Mutational analysis of an antibody against a PAC domain-containing protein

The target is a PAC domain-containing protein from Pseudomonadota, possibly represented here by a single domain. Its sequence is: MINEFISKKALIAENKRLTQKIIEIEKQNQVVLDNSPVCTKIIDLDYNLQFMSASGVKALDIDDITEFYGTPYPLEFYTKSFKNDMILSLKKCHKTNEIVIHEAPIIDLNGNTLWFHSTIVPIGNDEGELDYFLVFSTDITKFKSLD

The site spans helices, loops and strands, and mixes charged, polar and hydrophobic side chains. The binder is an antibody Fv with the starting sequence: VH: QVQLQQSGAELVKPGASVKLSCKASGYTFTNYSIYWVKQRPGQGLEWIGEIYARLDKTNFNEKFKSKATLTVDKSSSTAYMQLSSLTSEDSAVYYCTRGHPPDYWGQGTLVTVSA VL: DIQMTQSPASLSVSVGETVTITCRASENIDGYVAWYQQKQGKSPQLLVYAADNLADGVPSRFSGSGSGTQYSLKINSLQSEDFGSYYCQHDGDNRWTFGGGTKLEIK

A model of the two together, with the target as the first chain:
């Protein structure tokens, strides 16, 4: 009676502690992503978008990025040339399991031309098998407008 | 098994309008644009325009901007193209195709404009 | 607007021959070219995108190449099912511009 009762009470307390710690870690990670000038995206092995950080959402003038989670990446409204280049880069990264870098222009939803330097990183699981892609994109438009 | 099923052949008189349909199945309709392409008998391909159902956003070849109207019905996964003020120059097969790259095409709809 | 000039307009060739179809853009298009096959009475089908990338399921006897303003589609060892019309297309901006087409006929 006493040992079983103490064990159940201890398990409930540990569960609350772990839950609170998870909330704190998630909040800290969100602050880092929200303040980064680098757009971070998570792309699954079926080439669907699972996450896009705030800098990319703002740069592309997207109202609600969650509408696009689980949908194909590159997003359909991207410039056709950018979509072609990104699709090929993702496939190359998938086939070679090596980092792929490219620079390309994109037209946002308002018709403005932006230039992005993109890095595609293959991410493995604990067993070393390919699990997903991280795509890091930096707006380099100011550097492309210099003569 | 992505499929684009287009409506049947149309025989119409000059000055009338016609509304063509393209029903999509086998994929999430809002993930891709639907493109429309004209082909006159024995002639090449000509892009008319596109519609992206998720944002209800259209883009047209300037030549067709006053001729064609593109709409979608998300609940039925169907894209529509209305052609107005028909002339003999509008007699053609009209194709729909799924967005970029255009890996799936409808079977085409023949429109014949005859007095 | 970009214009795509495709040549030849028609070819008469035999099974087993190698064919090259060319497409010239009015300005540099940075490799944003697609190629399509259309068989008699059928819808177009994508063969090549981004100048030299084969679409899924396309036989390896098809290949694309080129840069700048000049692009080519090559068909090695023609098969009987390869006869039909071929089109190039610029797709690198907010528009699609098709070439005039090449009709490939059996000799």
């Amino acid at each position: 009676m006493i040992n079983e009762f103490i064990s159940k009470k201890a398990l409930i307390a540990e569960n609350k502690r772990l839950t609170q710690k998870i909330i704190e870690i998630e909040k800290q990670n969100q602050v880092v992503l929200d303040n980064s000038p680098v757009c971070t995206k998570i792309i699954d092995l079926d080439y669907n978008l699972q996450f896009m950080s705030a800098s990319g959402v703002k740069a592309l003038d997207i109202d609600d990025i969650t509408e696009f989670y689980g949908t194909p990446y590159p997003l359909e409204f991207y410039t056709k040339s950018f979509k072609n280049d990104m699709i090929l880069s993702l496939k190359k990264c998938h086939k070679t399991n090596e980092i792929v870098i490219h620079e390309a222009p994109i037209i946002d939803l308002n018709g403005n031309t932006l230039w992005f330097h993109s890095t595609i990183v293959p991410i493995g699981n604990d067993e070393g098998e390919l699990d997903y892609f991280l795509v890091f994109s930096t707006d380099i438009t100011k550097f492309k407008s210099l003569d | 098994q992505v499929q684009l099923q287009q409506s049947g052949a149309e025989l119409v008189k000059p000055g009338a309008s016609v509304k063509l349909s393209c029903k999509a199945s086998g994929y999430t309709f809002t993930n891709y644009s639907i493109y429309w392409v004209k082909q006159r008998p024995g002639q090449g391909l000509e892009w008319i325009g596109e519609i992206y159902a998720r944002l209800d956003k259209t883009n047209f070849n300037e030549k067709f901007k006053s001729k064609a109207t593109l709409t979608v019905d998300k609940s039925s996964s169907t894209a529509y193209m209305q052609l107005s003020s028909l002339t003999s120059e509008d007699s053609a097969v009209y194709y729909c195709t799924r967005g970029h790259p255009p890996d799936y095409w409808g079977q085409g709809t023949l429109v014949t404009v005859s007095a | 607007d970009i214009q795509m000039t495709q040549s030849p307009a028609s070819l008469s060739v035999s099974v087993g021959e190698t064919v090259t179809i060319t497409c010239r853009a009015s300005e540099n298009i940075d490799g944003y070219v697609a190629w399509y096959q259309q068989k008699q009475g059928k819808s177009p089908q994508l063969l090549v995108y981004a100048a030299d990338n084969l679409a899924d399921g396309v036989p390896s006897r098809f290949s694309g190449s080129g840069s700048g303003t000049q692009y080519s589609l090559k068909i090695n060892s023609l098969q009987s099912e390869d006869f039909g019309s071929y089109y190039c297309q610029h797709d690198g901006d907010n528009r699609w511009t098709f070439g005039g087409g090449t009709k490939l006929e059996i000799k």

Binder residues are marked HC (heavy chain) or LC (light chain), and unmarked residues belong to the target. Numbering is sequential along each chain, rather than by an antibody scheme. All structures and outcomes are computed predictions, plausible but untested by experiment. Each design is made from, and compared with, the best so far, called the reference.

1. The first design combines HC Y52R and LC Y32F. In the starting Fv, HC Y52 rests against F68, E76 and F77, while LC Y32 contacts S81 and hydrogen-bonds to D85. The pair is predicted to be very harmful, and no reliable pose emerges. Putting a charged side chain in place of a ring beside the target's phenylalanines is a plausible cause, although the mutations are not separated.

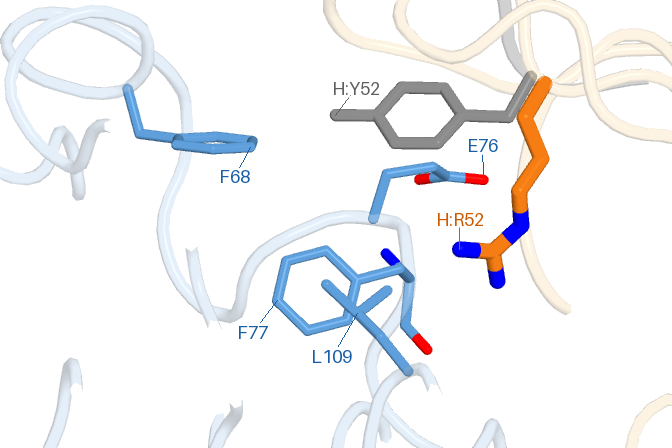
HC Y52R overlaid on the reference pose near F68, E76, F77 and L109, with the old side chain gray, the new one orange and target residues blue. In every panel, a dashed line is a polar contact in that particular model; the text follows the consensus of the predictions, so the two can differ.

2. HC S33T, Y52Q and G99V all alter neighbours of E76: HC S33 hydrogen-bonds to it, HC Y52 lies against it and the phenylalanines, and HC G99 grazes it. The calculation strongly disfavors the design and cannot place it confidently. Lost aromatic packing or crowding by the branched side chains could be responsible.

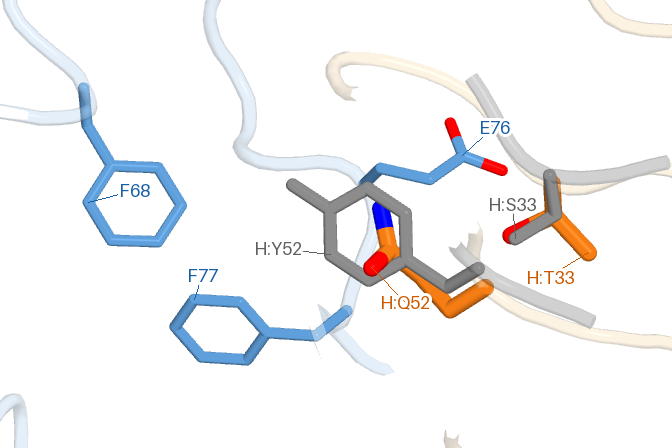
HC Y52Q and HC S33T overlaid on the reference pose, with F68, E76 and F77.

3. HC E50D shortens a salt-bridge partner of K80, HC L55F enlarges a residue touching F68, and LC D91N neutralizes one at the fringe of K80, S81 and N84. The modelled interaction gets much weaker, leaving no dependable pose. One possibility is that K80 loses nearby negative charge.

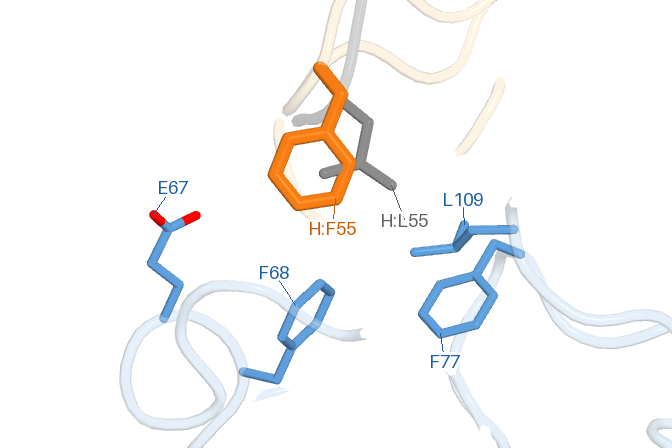
HC L55F superimposed on the reference pose, with E67, F68, F77 and L109.

4. HC K57D reverses a charge that brushes L109, and LC Y32P replaces the tyrosine contacting S81 and D85. Together they are strongly disfavored by the calculation. Without a trustworthy pose, contacts offer no explanation, though proline may distort the first light-chain loop.

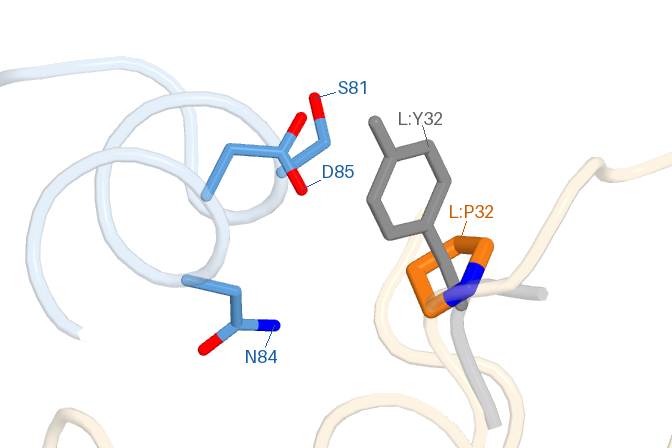
LC Y32P overlaid on the reference pose, with S81, N84 and D85.

5. The next design pairs HC R54N with LC D91E. HC R54 lies against F68 and hydrogen-bonds to the E67 backbone, whereas LC D91 only skims K80, S81 and N84. The predicted effect is very harmful, and the pose is uncertain. Asparagine may lack the arginine's reach, or glutamate may be too long for its position.

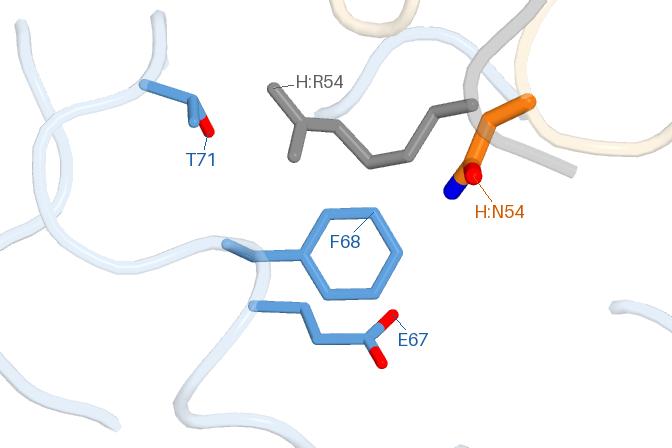
HC R54N beside E67, F68 and T71.

6. HC N31D changes a residue touching T71 and P72, while HC P102V and D103E change residues with no persistent target contact. The combination is predicted to be helpful and becomes the reference. HC D31 keeps the same partners, and the other two still make no lasting contact, so the contacts do not explain the gain.

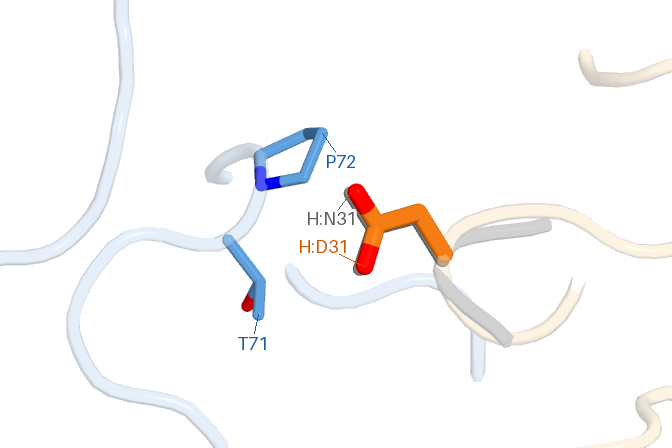
HC N31D beside T71 and P72.

7. HC A53T and H100T introduce threonines. HC A53 has no regular partner, while HC H100 contacts K80 and hydrogen-bonds to N84. The modelled interaction gets stronger, and both mutations are carried forward. HC T100 lies against K80 and K83. E76 now accepts hydrogen bonds from the HC T53 side chain and the backbones of HC T53, R54 and L55, giving up those from HC S33. This cradle around the carboxylate may account for the gain, though neither mutation is tested alone.

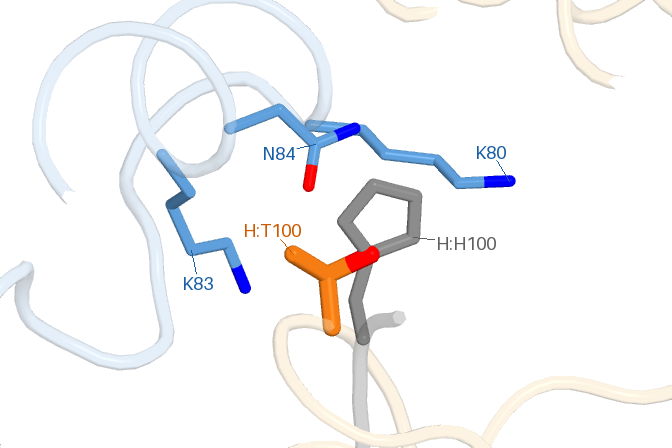
HC H100T with K80, K83 and N84.

8. HC Y52N and T53P accompany LC D93Q. HC Y52 now contacts E76, F77 and L109, HC T53 hydrogen-bonds to E76, and LC D93 lightly touches T79 and I107. The calculation strongly disfavors this design and finds no convincing pose. Proline has neither an amide hydrogen nor a hydroxyl to offer E76, and losing the tyrosine ring probably compounds the problem.

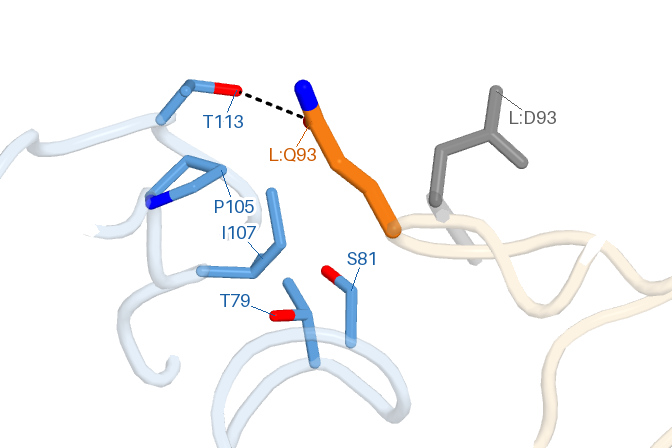
LC D93Q among T79, S81, P105, I107 and T113.

9. HC R54W replaces an arginine contacting E67, F68 and E76. LC D91R replaces an aspartate that now forms a salt bridge with K80 and a backbone hydrogen bond with S81. The modelled interaction becomes far weaker, with no reliable placement. Repulsion between LC R91 and K80 is a likely contributor, and the bulky tryptophan may also fit poorly.

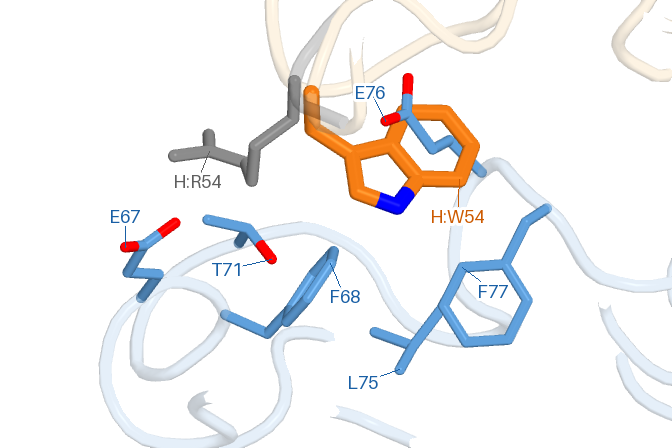
HC R54W overlaid on the reference pose, with E67, F68, T71, L75, E76 and F77.

10. This design carries HC E50K, HC T100N and LC N53D. The original residues respectively graze E76, contact K80 and K83, and rest on L88. The set is predicted to be very harmful. Its pose is unresolved, so the cause is unclear, although added positive charge near K80 may be unfavorable.

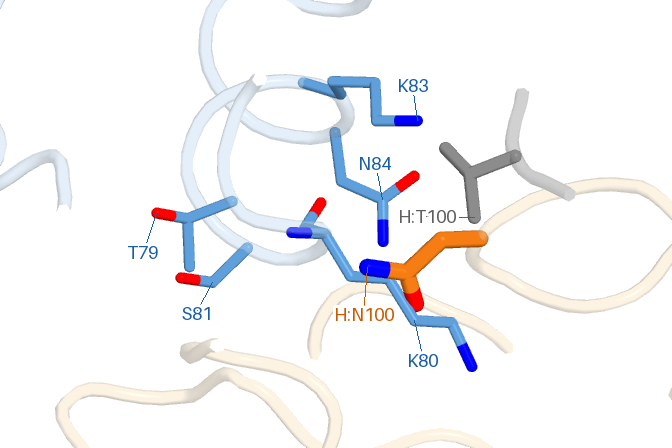
HC T100N superimposed on the reference pose, with T79, K80, S81, K83 and N84.

11. HC G99M adds a side chain where there is no stable contact, and LC W96L shrinks one lying against K80. The calculation favors the pair, which enters the reference. HC M99 now packs against K80 while LC L96 scarcely reaches it, suggesting that methionine takes over covering the lysine's aliphatic stem. The gain comes despite lost hydrogen bonds from HC R54 to E67 and from LC Y36 to K80.

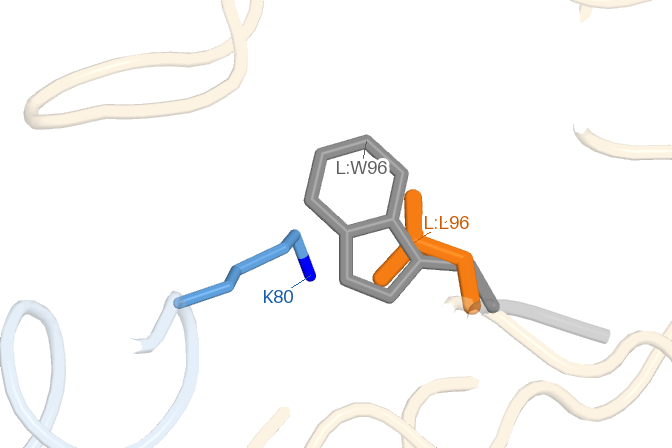
LC W96L beside K80.

12. HC E103W replaces a glutamate that by now forms a salt bridge with K80, and LC Y49V replaces a framework tyrosine resting on N84 and L88. The modelled interaction weakens greatly. HC W103 contacts K80 and N84, LC V49 only brushes N84, and LC Q89 loses its hydrogen bond to K80. The new packing apparently cannot compensate for the lost charge pairing and tyrosine contacts.

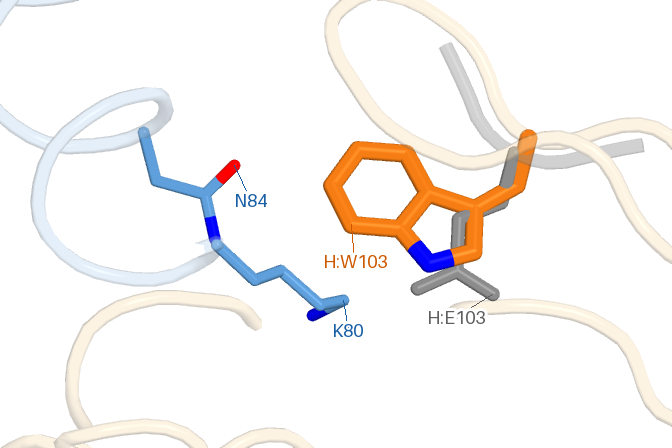
HC E103W with K80 and N84.

13. HC D31T and K57H alter residues that contact P72 and graze D63, respectively. The design is strongly disfavored by the calculation. HC T31 still touches P72 and HC H57 skims L109, while HC R54 parts from T71 and LC Y49 from N84. These modest shifts do not readily explain so large an effect.

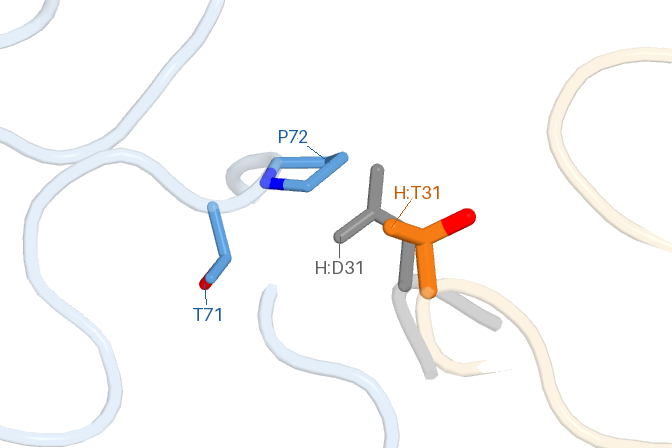
HC D31T beside T71 and P72.

14. HC T30S trims a residue at the edge of E76, and LC Y32G removes a side chain that contacts S81 and P105 and hydrogen-bonds to D85. The pair is predicted to be harmless but offers no clear gain, so the reference stands. HC S30 and LC G32 make only glancing contacts, and LC Y36 regains its hydrogen bond to K80. LC Y32 thus appears dispensable in this background.

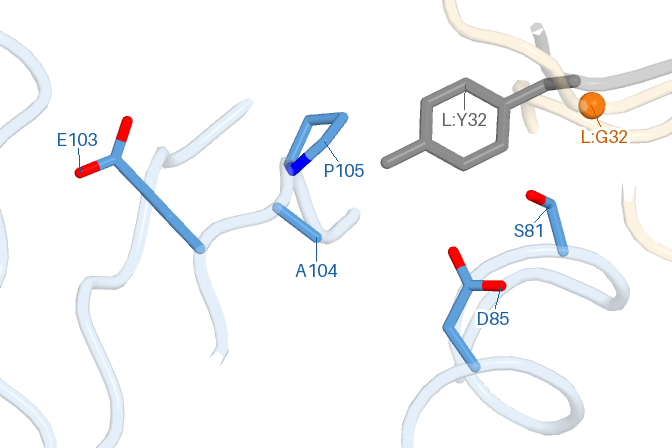
LC Y32G with target residues S81, D85, E103, A104 and P105.

15. HC Y52N replaces the ring against E76, F77 and L109, while LC Y49F removes the hydroxyl from the ring against N84 and L88. The modelled interaction gets weaker. LC F49 keeps its contacts, but HC N52 hardly reaches the target, and HC T53 and R54 lose their hydrogen bonds to E76, which engages HC S33 again. The ring at HC 52 may therefore help position its loop around E76.

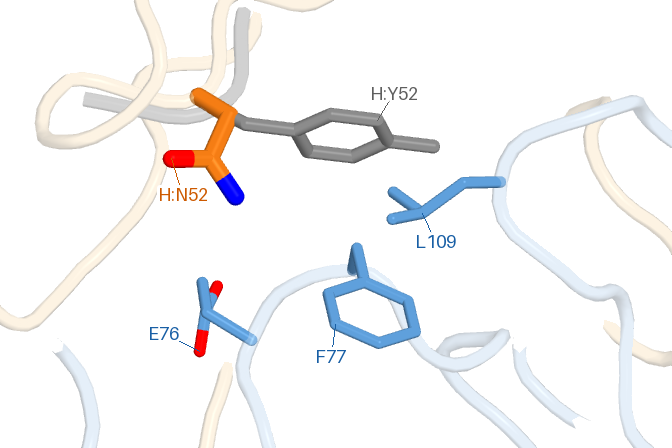
HC Y52N with E76, F77 and L109.

16. HC D31A, HC Y52F and LC D91F change, respectively, a neighbour of P72, the ring against E76, F77 and L109, and a partner of K80 and S81. The combination is predicted to be harmful. Both heavy-chain replacements keep their contacts. LC F91 touches K80, S81 and N84 but loses the salt bridge and the hydrogen bonds to S81, which is the likeliest source of the penalty.

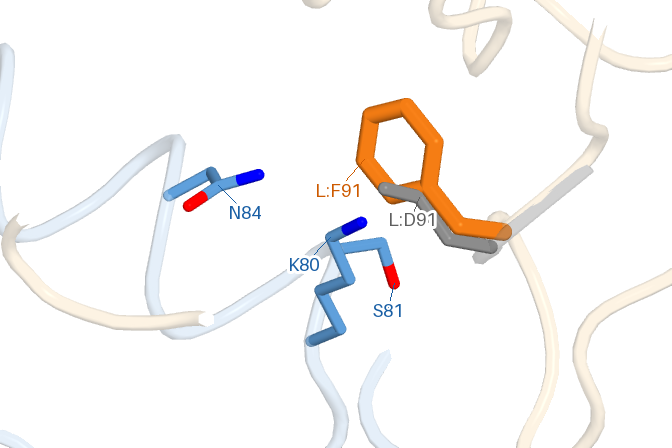
LC D91F with K80, S81 and N84.

17. HC Y52N, at the contact with E76, F77 and L109, is paired with LC D91E, at the contact with K80 and S81. The calculation strongly disfavors the result. HC N52 again loses its packing, and HC T53 and R54 their hydrogen bonds to E76. LC E91 preserves the aspartate's polar contacts and adds a hydrogen bond to N84. The penalty exceeds that of design 15, hinting that the longer acid has a cost the contacts do not reveal.

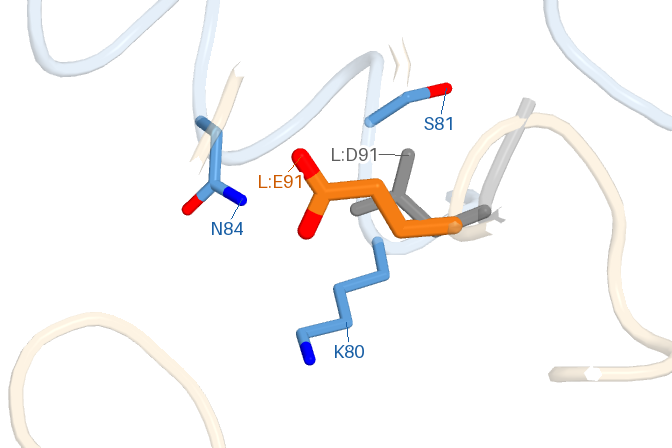
LC D91E with K80, S81 and N84.

The best overall is design 11, which carries HC N31D, A53T, G99M, H100T, P102V and D103E together with LC W96L. The calculation strongly favors it over the starting Fv and models its interface with confidence. Its sequence is: VH: QVQLQQSGAELVKPGASVKLSCKASGYTFTDYSIYWVKQRPGQGLEWIGEIYTRLDKTNFNEKFKSKATLTVDKSSSTAYMQLSSLTSEDSAVYYCTRMTPVEYWGQGTLVTVSA VL: DIQMTQSPASLSVSVGETVTITCRASENIDGYVAWYQQKQGKSPQLLVYAADNLADGVPSRFSGSGSGTQYSLKINSLQSEDFGSYYCQHDGDNRLTFGGGTKLEIK

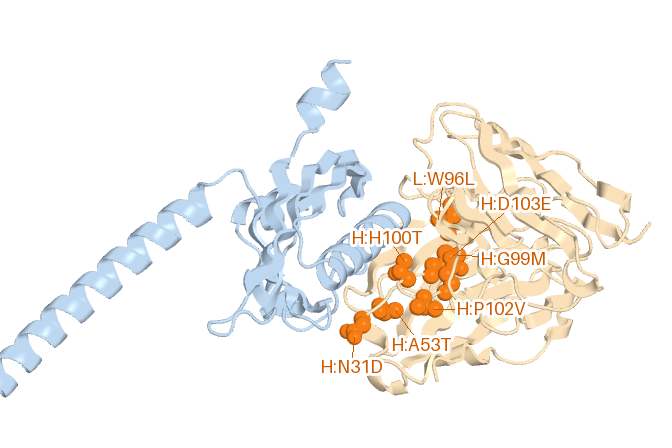
The final complex, with the target pale blue, the binder pale orange and side chains that differ from the start as orange spheres.

The predictions favor a binder organized around E76 and K80. For E76, they favor a small hydrogen-bond donor, threonine, at HC 53 and available backbone amides along HC 53 to 55. Next to these, an aromatic ring at HC 52 and leucine at HC 55 cover the hydrophobic patch of F68, F77 and L109, with HC R54 lying against F68 and T71. For K80, they favor aspartate at LC 91 and glutamate at HC 103, supported by a hydrogen bond from LC Q89 and packing from HC M99. At the margins, the favored design places HC D31 on P72, HC T100 on K83 and an aromatic ring at LC 49 on N84 and L88, whereas the ring at LC 32 seems optional.

The predictions argue against non-aromatic residues at HC 52, proline at HC 53 or LC 32, replacing HC R54, and removing or reversing the negative charges around K80. Because every design changes more than one residue, these preferences at single positions remain inferences.